Mutating a nanobody against a Lactobacillus gasseri RelE/ParE family toxin

The target was a RelE/ParE family toxin from a type II toxin-antitoxin system of Lactobacillus gasseri. Its site combined helical and strand surfaces with neighboring loops. All structures and binding outcomes here were computed, and none came from an assay.

Target sequence: MSYLKKNCKKIIDRLDEFSAASNLSEIPSDPPPRCHPLTGNLNNKFAVDVSGNYRMIFEGYDKNDKLSIKKSEIVTIQIVAIDDYH

Starting nanobody (VHH): EVQLVESGGGLVQPGGSLRLSCAASGRTSNVLEAGWYRQAPGKGRELVAGIQVVSSSAGYADSVKGRFTISRDNAKNTLYLQMNSLRPEDTAVYYCAFSTRLQLGFRGIPADYWGQGTLVTVSS

Backbone model:
């Protein structure tokens, strides 16, 4: 939660972009925000960029509140981390 | 644990106004979204207005746009719904709700925490 309280305009911008979208497919995969699925141990999660080295990692849920990896189904998100790529 | 207590409901004539309050207590630091829902007799619960806690961006159901305003007082940990130009169809139990998740498009998605509700009756 310290990440959300910092003076991070990019975090606010990303949250506003999510609230304005009808589903996750409306969030661009091009930079910025570069919304993309993750792989490996995070293969059920997505990320968006919040700065040059930091990203917001989240899970997506469909209209039935079930975990989904299909962007067009995703209408709710749960933020799980804000971390760097290193 | 978050506890929510609504107040401000009552009986009002059509065209009148009411201001609902939702006092929140407990661990609210993880809350990303707050909102007001309503449920009329024999109907499902519907989203009326939502607000993003961090950015203060707000969204409204089409049926209340221009008449209702959601706001919050961060210092008092209180969510408000200003309801103007009230109509008989606004009669419902109004619930405040808090979520640790963020809704895209302000859909009627159940929140993590709910209040007990406050009754608003708009007489014809």
């Amino acid at each position: 939660m310290s990440y959300l309280k910092k003076n991070c305009k990019k975090i606010i911008d990303r949250l506003d972009e999510f609230s304005a979208a009808s589903n996750l497919s409306e969030i661009p995969s091009d930079p910025p925000p570069r919304c993309h699925p993750l792989t490996g141990n995070l293969n059920n999660k997505f990320a968006v960029d919040v700065s040059g080295n930091y990203r917001m990692i989240f899970e997506g849920y469909d209209k039935n509140d079930k975990l989904s990896i299909k962007k067009s189904e995703i209408v709710t998100i749960q933020i799980v981390a804000i971390d760097d790529y290193h | 644990e978050v506890q929510l207590v609504e107040s401000g409901g009552g009986l009002v004539q059509p065209g009148g106004s009411l201001r609902l309050s939702c006092a929140a207590s407990g661990r609210t630091s993880n809350v990303l979204e707050a909102g007001w829902y309503r449920q009329a007799p024999g109907k499902g619960r519907e989203l009326v207005a939502g607000i993003q806690v961090v950015s203060s961006s707000a969204g409204y159901a089409d049926s209340v746009k221009g008449r209702f305003t959601i706001s919050r007082d961060n210092a008092k940990n209180t969510l408000y719904l200003q309801m103007n130009s009230l109509r008989p169809e606004d009669t419902a139990v109004y619930y405040c709700a808090f979520s640790t998740r963020l809704q895209l498009g302000f859909r009627g998605i159940p929140a993590d925490y709910w209040g007990q509700g406050t009754l608003v009756t708009v007489s014809s």

Numbering runs sequentially along each chain, with no antibody scheme. Every mutation was in the binder and was made on the best design so far.

In the starting model, the binder's CDR1 and CDR2 met the target's Leu15, Asp16, Ser19 and Ile79. Its CDR3 formed backbone hydrogen bonds with target Val75 and Ile77 and laid leucine side chains against Phe18 and its neighbors.

Predicted affinity for the Arg107→Tyr variant stayed about the same. In CDR3, the arginine had hydrogen-bonded to the backbone of target Ser22 and rested against Val75. Tyrosine lost the bond, kept Val75 and added contact with Lys63, apparently an even trade. It was not kept.

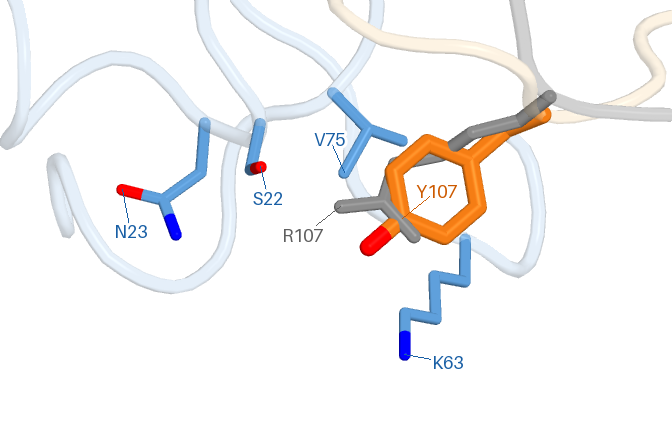
Arg107→Tyr beside target Ser22, Asn23, Lys63 and Val75, with the old side chain gray, the new one orange and target residues blue. Dashes in these pictures mark polar contacts in a single prediction; a bond that most other predictions lack is treated as absent in the text.

Upon Arg107→Trp, the modelled complex formed about as readily. Like tyrosine, tryptophan gave up target Ser22 and lay against Lys63 and Val75. The larger ring seemed to add nothing, and arginine stayed.

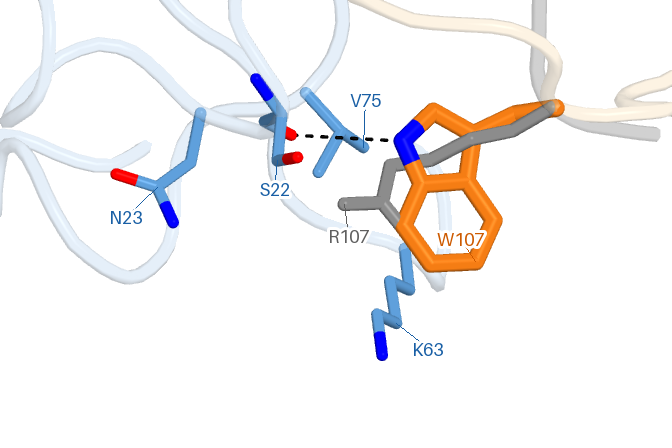
Arg107→Trp with target Ser22, Asn23, Lys63 and Val75.

Phe106→Ile, set against the best design so far, was at a disadvantage in predicted binding. This CDR3 phenylalanine had covered target Ser19, whereas isoleucine found no lasting contact. Elsewhere, binder Gln103 gained a hydrogen bond to target Thr76, and binder Ser57 lost its bond to Asp16. A flat ring may cover the helix surface better than a shorter, branched chain. Phenylalanine was retained.

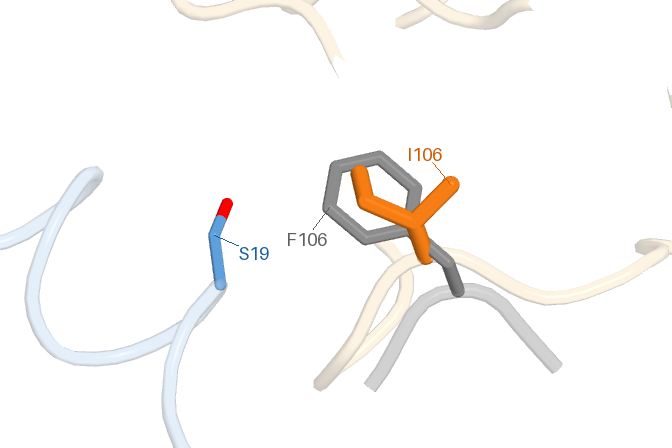
Phe106→Ile with target Ser19.

With Gly108→Asp, the binder outperformed the best design so far in the prediction. Neither residue at this CDR3 position touched the target consistently, so the contacts did not explain the gain. Aspartate is less flexible than glycine and might have steadied the loop. The mutation was carried forward.

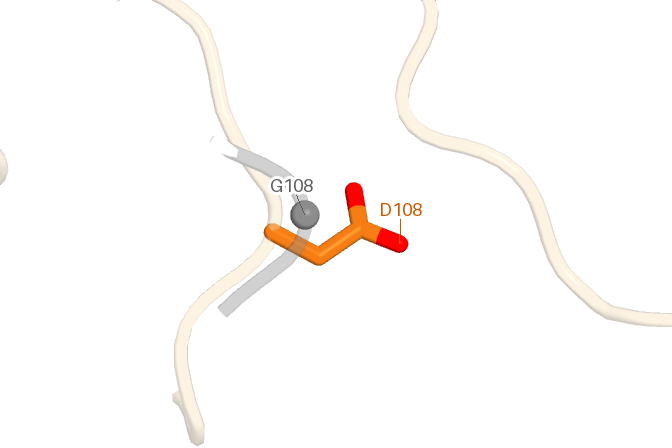
Gly108→Asp, with no target residue near enough to draw.

Leu32→Phe was predicted to be roughly neutral for binding. Both side chains at this CDR1 position leaned on target Ile79, so leucine probably already supplied the useful nonpolar contact. Leucine stayed.

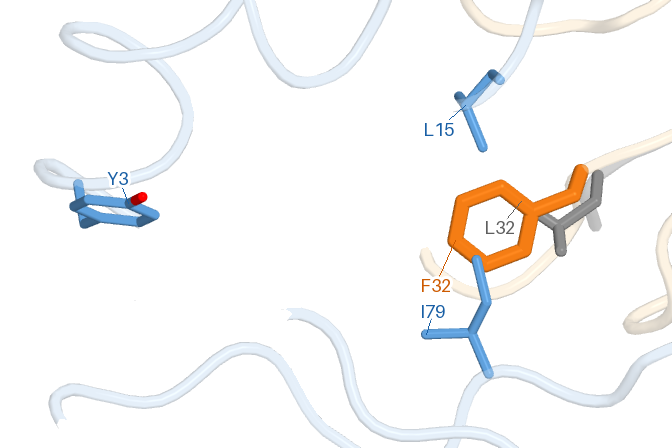
Leu32→Phe with target Tyr3, Leu15 and Ile79.

In the Gln103→Ser variant, computed binding was stronger than in the best design so far. Both residues only grazed target Phe18, Ser19, Val75 and Thr76. The differences lay elsewhere: binder Val54 reached target Ile12, and Phe106 regained a contact with Ser19 that had lapsed. A smaller side chain within CDR3 may have let the loops settle more closely. Ser103 joined Asp108 in the design.

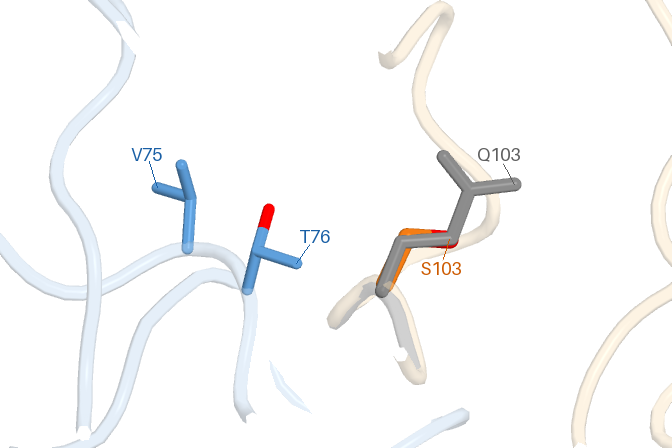
Gln103→Ser with target Val75 and Thr76.

Predicted affinity for the Arg107→Gln variant was essentially unchanged. Glutamine preserved the hydrogen bond to target Ser22 and the Val75 contact, although binder Leu104 slipped off Phe18. A positive charge thus seemed unnecessary here. The mutation was not adopted.

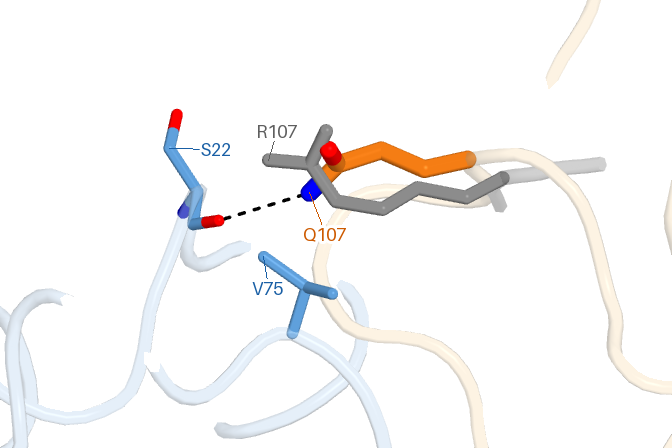
Arg107→Gln with target Ser22 and Val75.

Upon Ser29→Asp, the complex was expected to form about as readily. Serine in CDR1 had no persistent partner, and aspartate merely brushed target Met1. The position was probably too peripheral for the charge to matter, and serine remained.

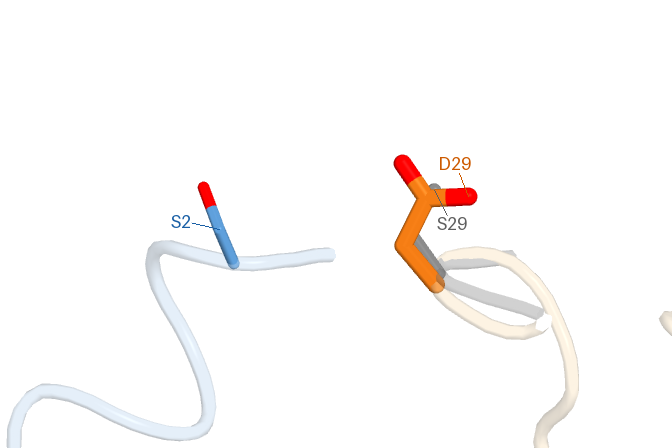
Ser29→Asp with target Ser2.

Between Gln52→His and the best design so far, predicted binding favored the existing design. By this stage the CDR2 glutamine's only steady contact was target Leu15. Histidine touched both Leu15 and Ser19, while binder Arg101 lost Thr76. These contacts did not clearly explain the decline, though a rigid ring may fit against the helix less easily than a flexible amide side chain. Glutamine was retained.

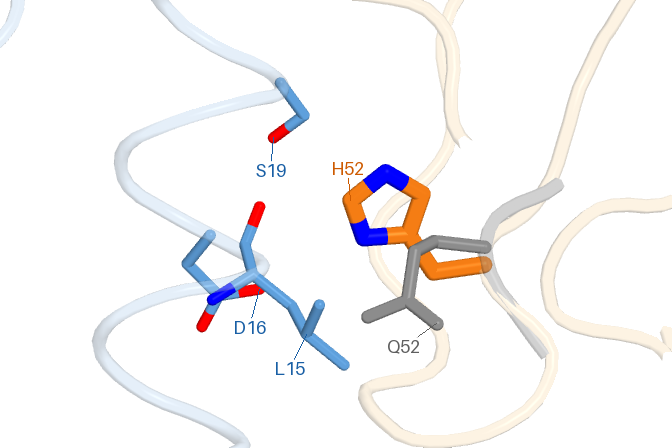
Gln52→His with target Leu15, Asp16 and Ser19.

With Leu32→Tyr, the modelled binder performed much like the best design so far. Tyrosine kept target Ile79 and also reached Leu15. Meanwhile binder Leu102 lost Leu15, Val54 lost Ile12, and Arg101 shifted from Thr76 to Ile77. The ring seemed to redistribute contacts without improving the fit, and it was not kept.

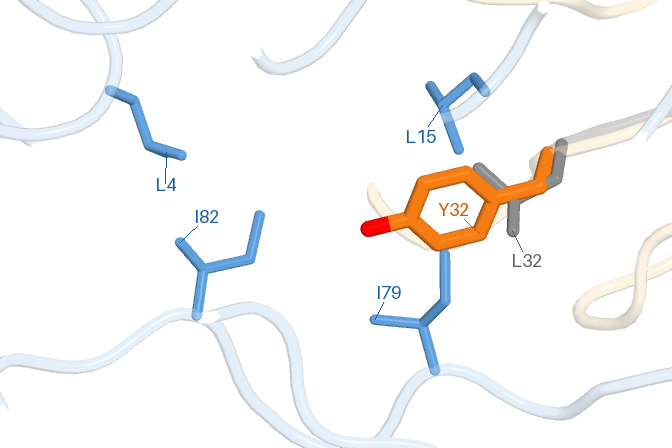
Leu32→Tyr with target Leu4, Leu15, Ile79 and Ile82.

Val54→Ser was predicted to benefit binding. The CDR2 valine had touched target Ile12 and Leu15. Serine kept only Ile12, but nearby binder Gln52 gained a hydrogen bond to Asp16. The smaller, polar residue may have let CDR2 align better with that acidic side chain, outweighing the lost nonpolar contact. Ser54 was carried forward with Ser103 and Asp108.

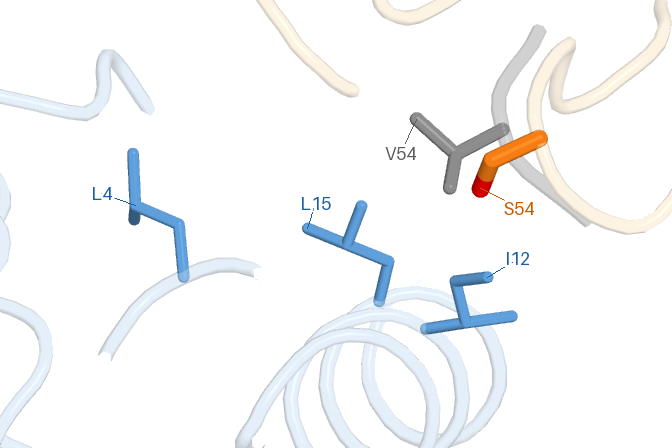
Val54→Ser with target Leu4, Ile12 and Leu15.

In the Leu102→Ile variant, predicted binding was weaker than in the best design so far. The CDR3 leucine had nestled among target Leu15, Phe18 and Ile77. Isoleucine lost Phe18 but kept the others, including the backbone hydrogen bond to Ile77. Binder Leu104 gained Ile77 and Ile109 gained Thr76, while Arg101 lost Tyr61 and Pro110 lost Asp65. Branching nearer the backbone probably suited this hydrophobic patch less well. Leucine stayed.

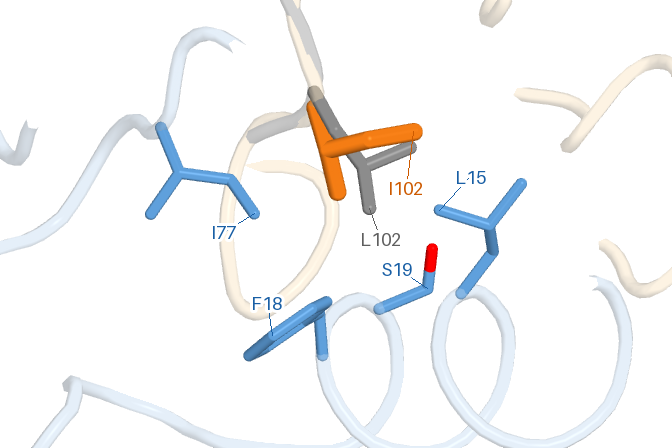
Leu102→Ile with target Leu15, Phe18, Ser19 and Ile77.

Predicted affinity for the Ser57→Ala variant held about level. The CDR2 serine had hydrogen-bonded to target Asp16, which alanine only skimmed. Binder Gln52 and Ser55 also bonded to Asp16, perhaps making this hydroxyl dispensable. Alanine was not adopted.

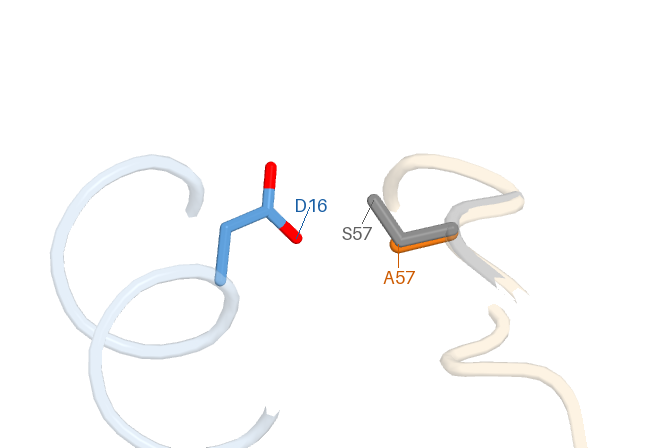
Ser57→Ala with target Asp16.

Upon Ala34→Lys, the modelled complex formed less readily. Neither residue at this CDR1 position held a target contact, so the effect appeared indirect. Binder Gln52 switched its hydrogen bond from target Asp16 to Ser19, Ser57 lost Asp16, Phe106 lost Ser19, and Ile109 picked up Thr76. The long, charged side chain may have displaced the binding loops. Alanine was retained.

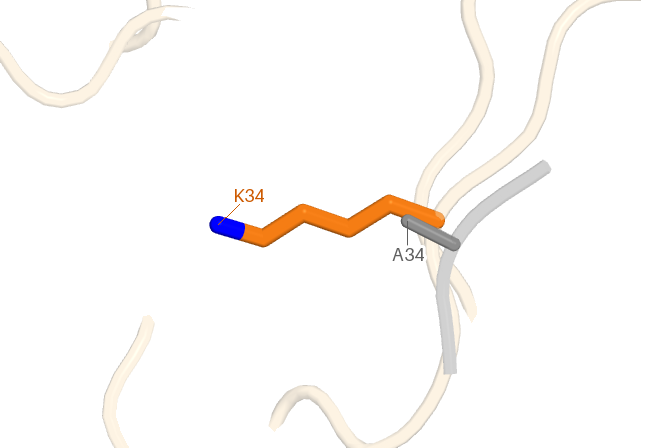
Ala34→Lys, with no target residue near enough to draw.

Leu102→Val, compared with the best design so far, came off worse in predicted binding. Valine kept its side-chain contact and backbone bond with target Ile77 but reached neither Leu15 nor Phe18. As with isoleucine, binder Ile109 gained Thr76 and Pro110 lost Asp65. Both replacements missed Phe18, suggesting that leucine's reach mattered beyond hydrophobicity alone. Leucine again stayed.

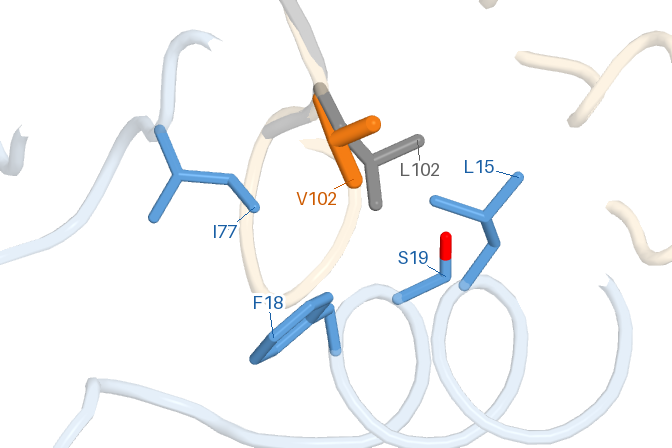
Leu102→Val with target Leu15, Phe18, Ser19 and Ile77.

With Arg101→Lys, the binder was computed to perform like the best design so far. Both CDR3 residues formed a salt bridge with target Asp65 and lay along Tyr61, Thr76 and Gln78. Lysine lost the hydrogen bond to Gln78 but added contact with Ile77, and binder Ile109 gained Thr76. Either long, positive side chain seemed adequate, and arginine remained.

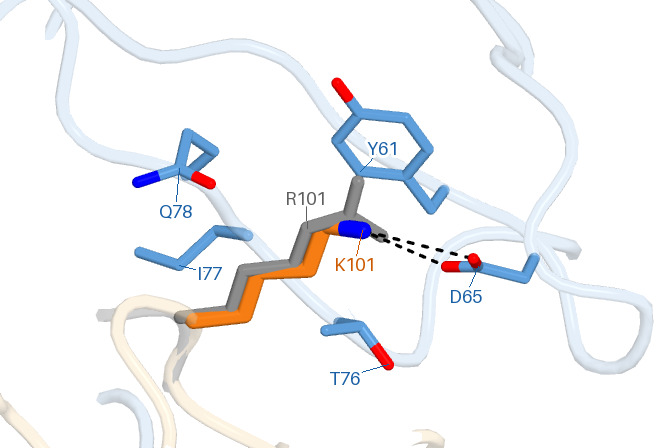
Arg101→Lys with target Tyr61, Asp65, Thr76, Ile77 and Gln78.

Ser57→Asn was predicted to have little effect on binding. Although asparagine can donate hydrogen bonds, it did not reproduce serine's bond to target Asp16 and made only glancing contact. This agreed with the alanine result, and serine stayed.

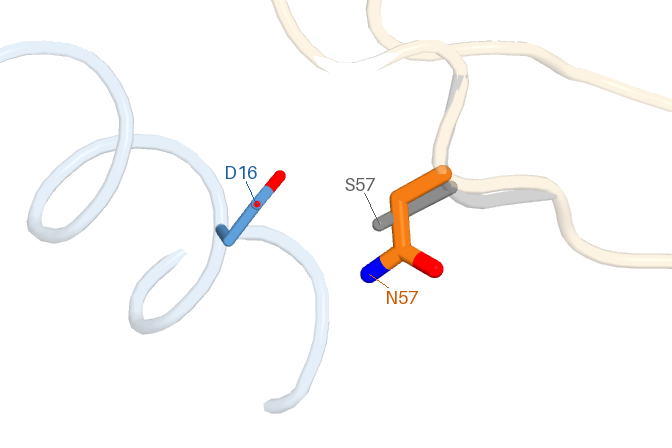
Ser57→Asn with target Asp16.

In the Ser57→Leu variant, expected binding was about as strong as in the best design so far. Leucine rested against target Asp16 without a hydrogen bond. Small, polar and hydrophobic replacements had all been tolerated, suggesting that this position contributed little. Leucine was not kept.

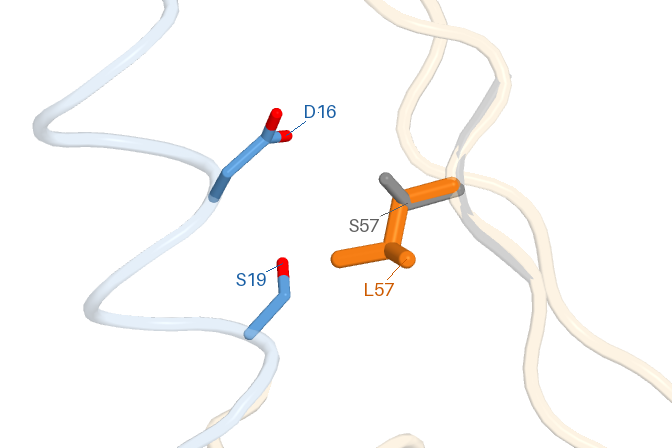
Ser57→Leu with target Asp16 and Ser19.

Predicted affinity for the Arg107→Lys variant was about the same. Lysine kept the hydrogen bond to target Ser22 and the Val75 contact, without arginine's close approach to the like-charged Lys63. Easing that possible repulsion brought no evident gain, and arginine stayed.

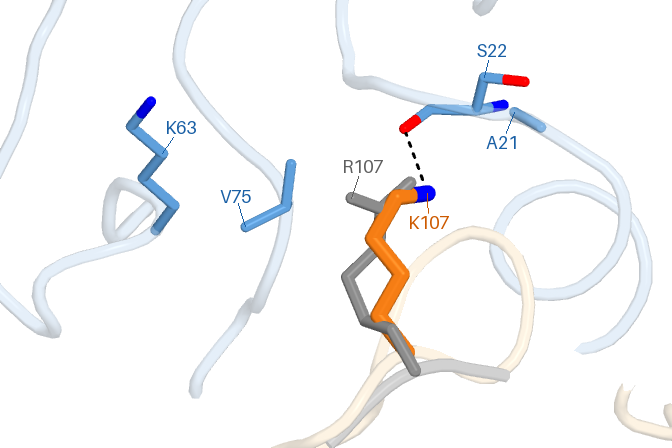
Arg107→Lys with target Ala21, Ser22, Lys63 and Val75.

The best design overall carried Val54→Ser + Gln103→Ser + Gly108→Asp. It was predicted to bind far better than the starting nanobody, and its interface was modelled with confidence.

Final sequence: EVQLVESGGGLVQPGGSLRLSCAASGRTSNVLEAGWYRQAPGKGRELVAGIQVSSSSAGYADSVKGRFTISRDNAKNTLYLQMNSLRPEDTAVYYCAFSTRLSLGFRDIPADYWGQGTLVTVSS

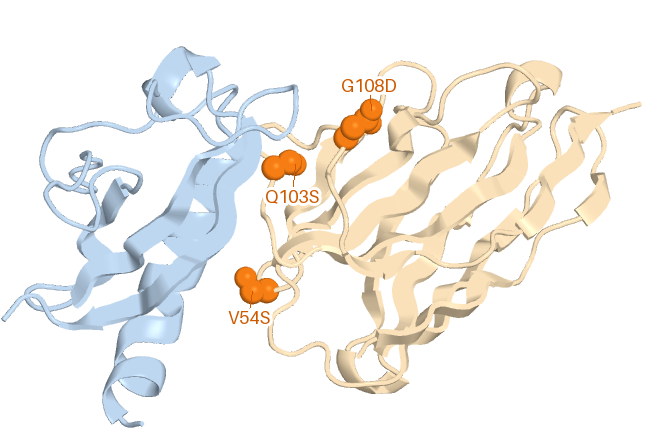
The whole final complex, with the target pale blue, the binder pale orange and side chains that differ from the start as orange spheres.

The predictions favored a binder anchored by CDR3, with backbone hydrogen bonds from positions 100, 102, 104 and 105 to the target's strand and the stretch around Ser19 and Ala21. Position 102 was best as leucine, spanning target Leu15, Phe18 and Ile77, and position 106 did better with an aromatic ring over Ser19. Leu104 also made broad nonpolar contact, but was never varied. Arginine or lysine at 101 suited target Asp65, although no uncharged residue was tried. In CDR2, the models favored glutamine at 52 and serine at 54, with Gln52 and Ser55 bonding to target Asp16.

The predicted gains came from smaller side chains at 54 and 103 and aspartate at 108, none of which added a direct contact of its own. Positions 29, 32, 57 and 107 tolerated every replacement tried, with the target's Ile79 always contacted from 32 and its Val75 from 107. The predictions argued against isoleucine or valine at 102, isoleucine at 106, histidine at 52 and lysine in place of the small Ala34.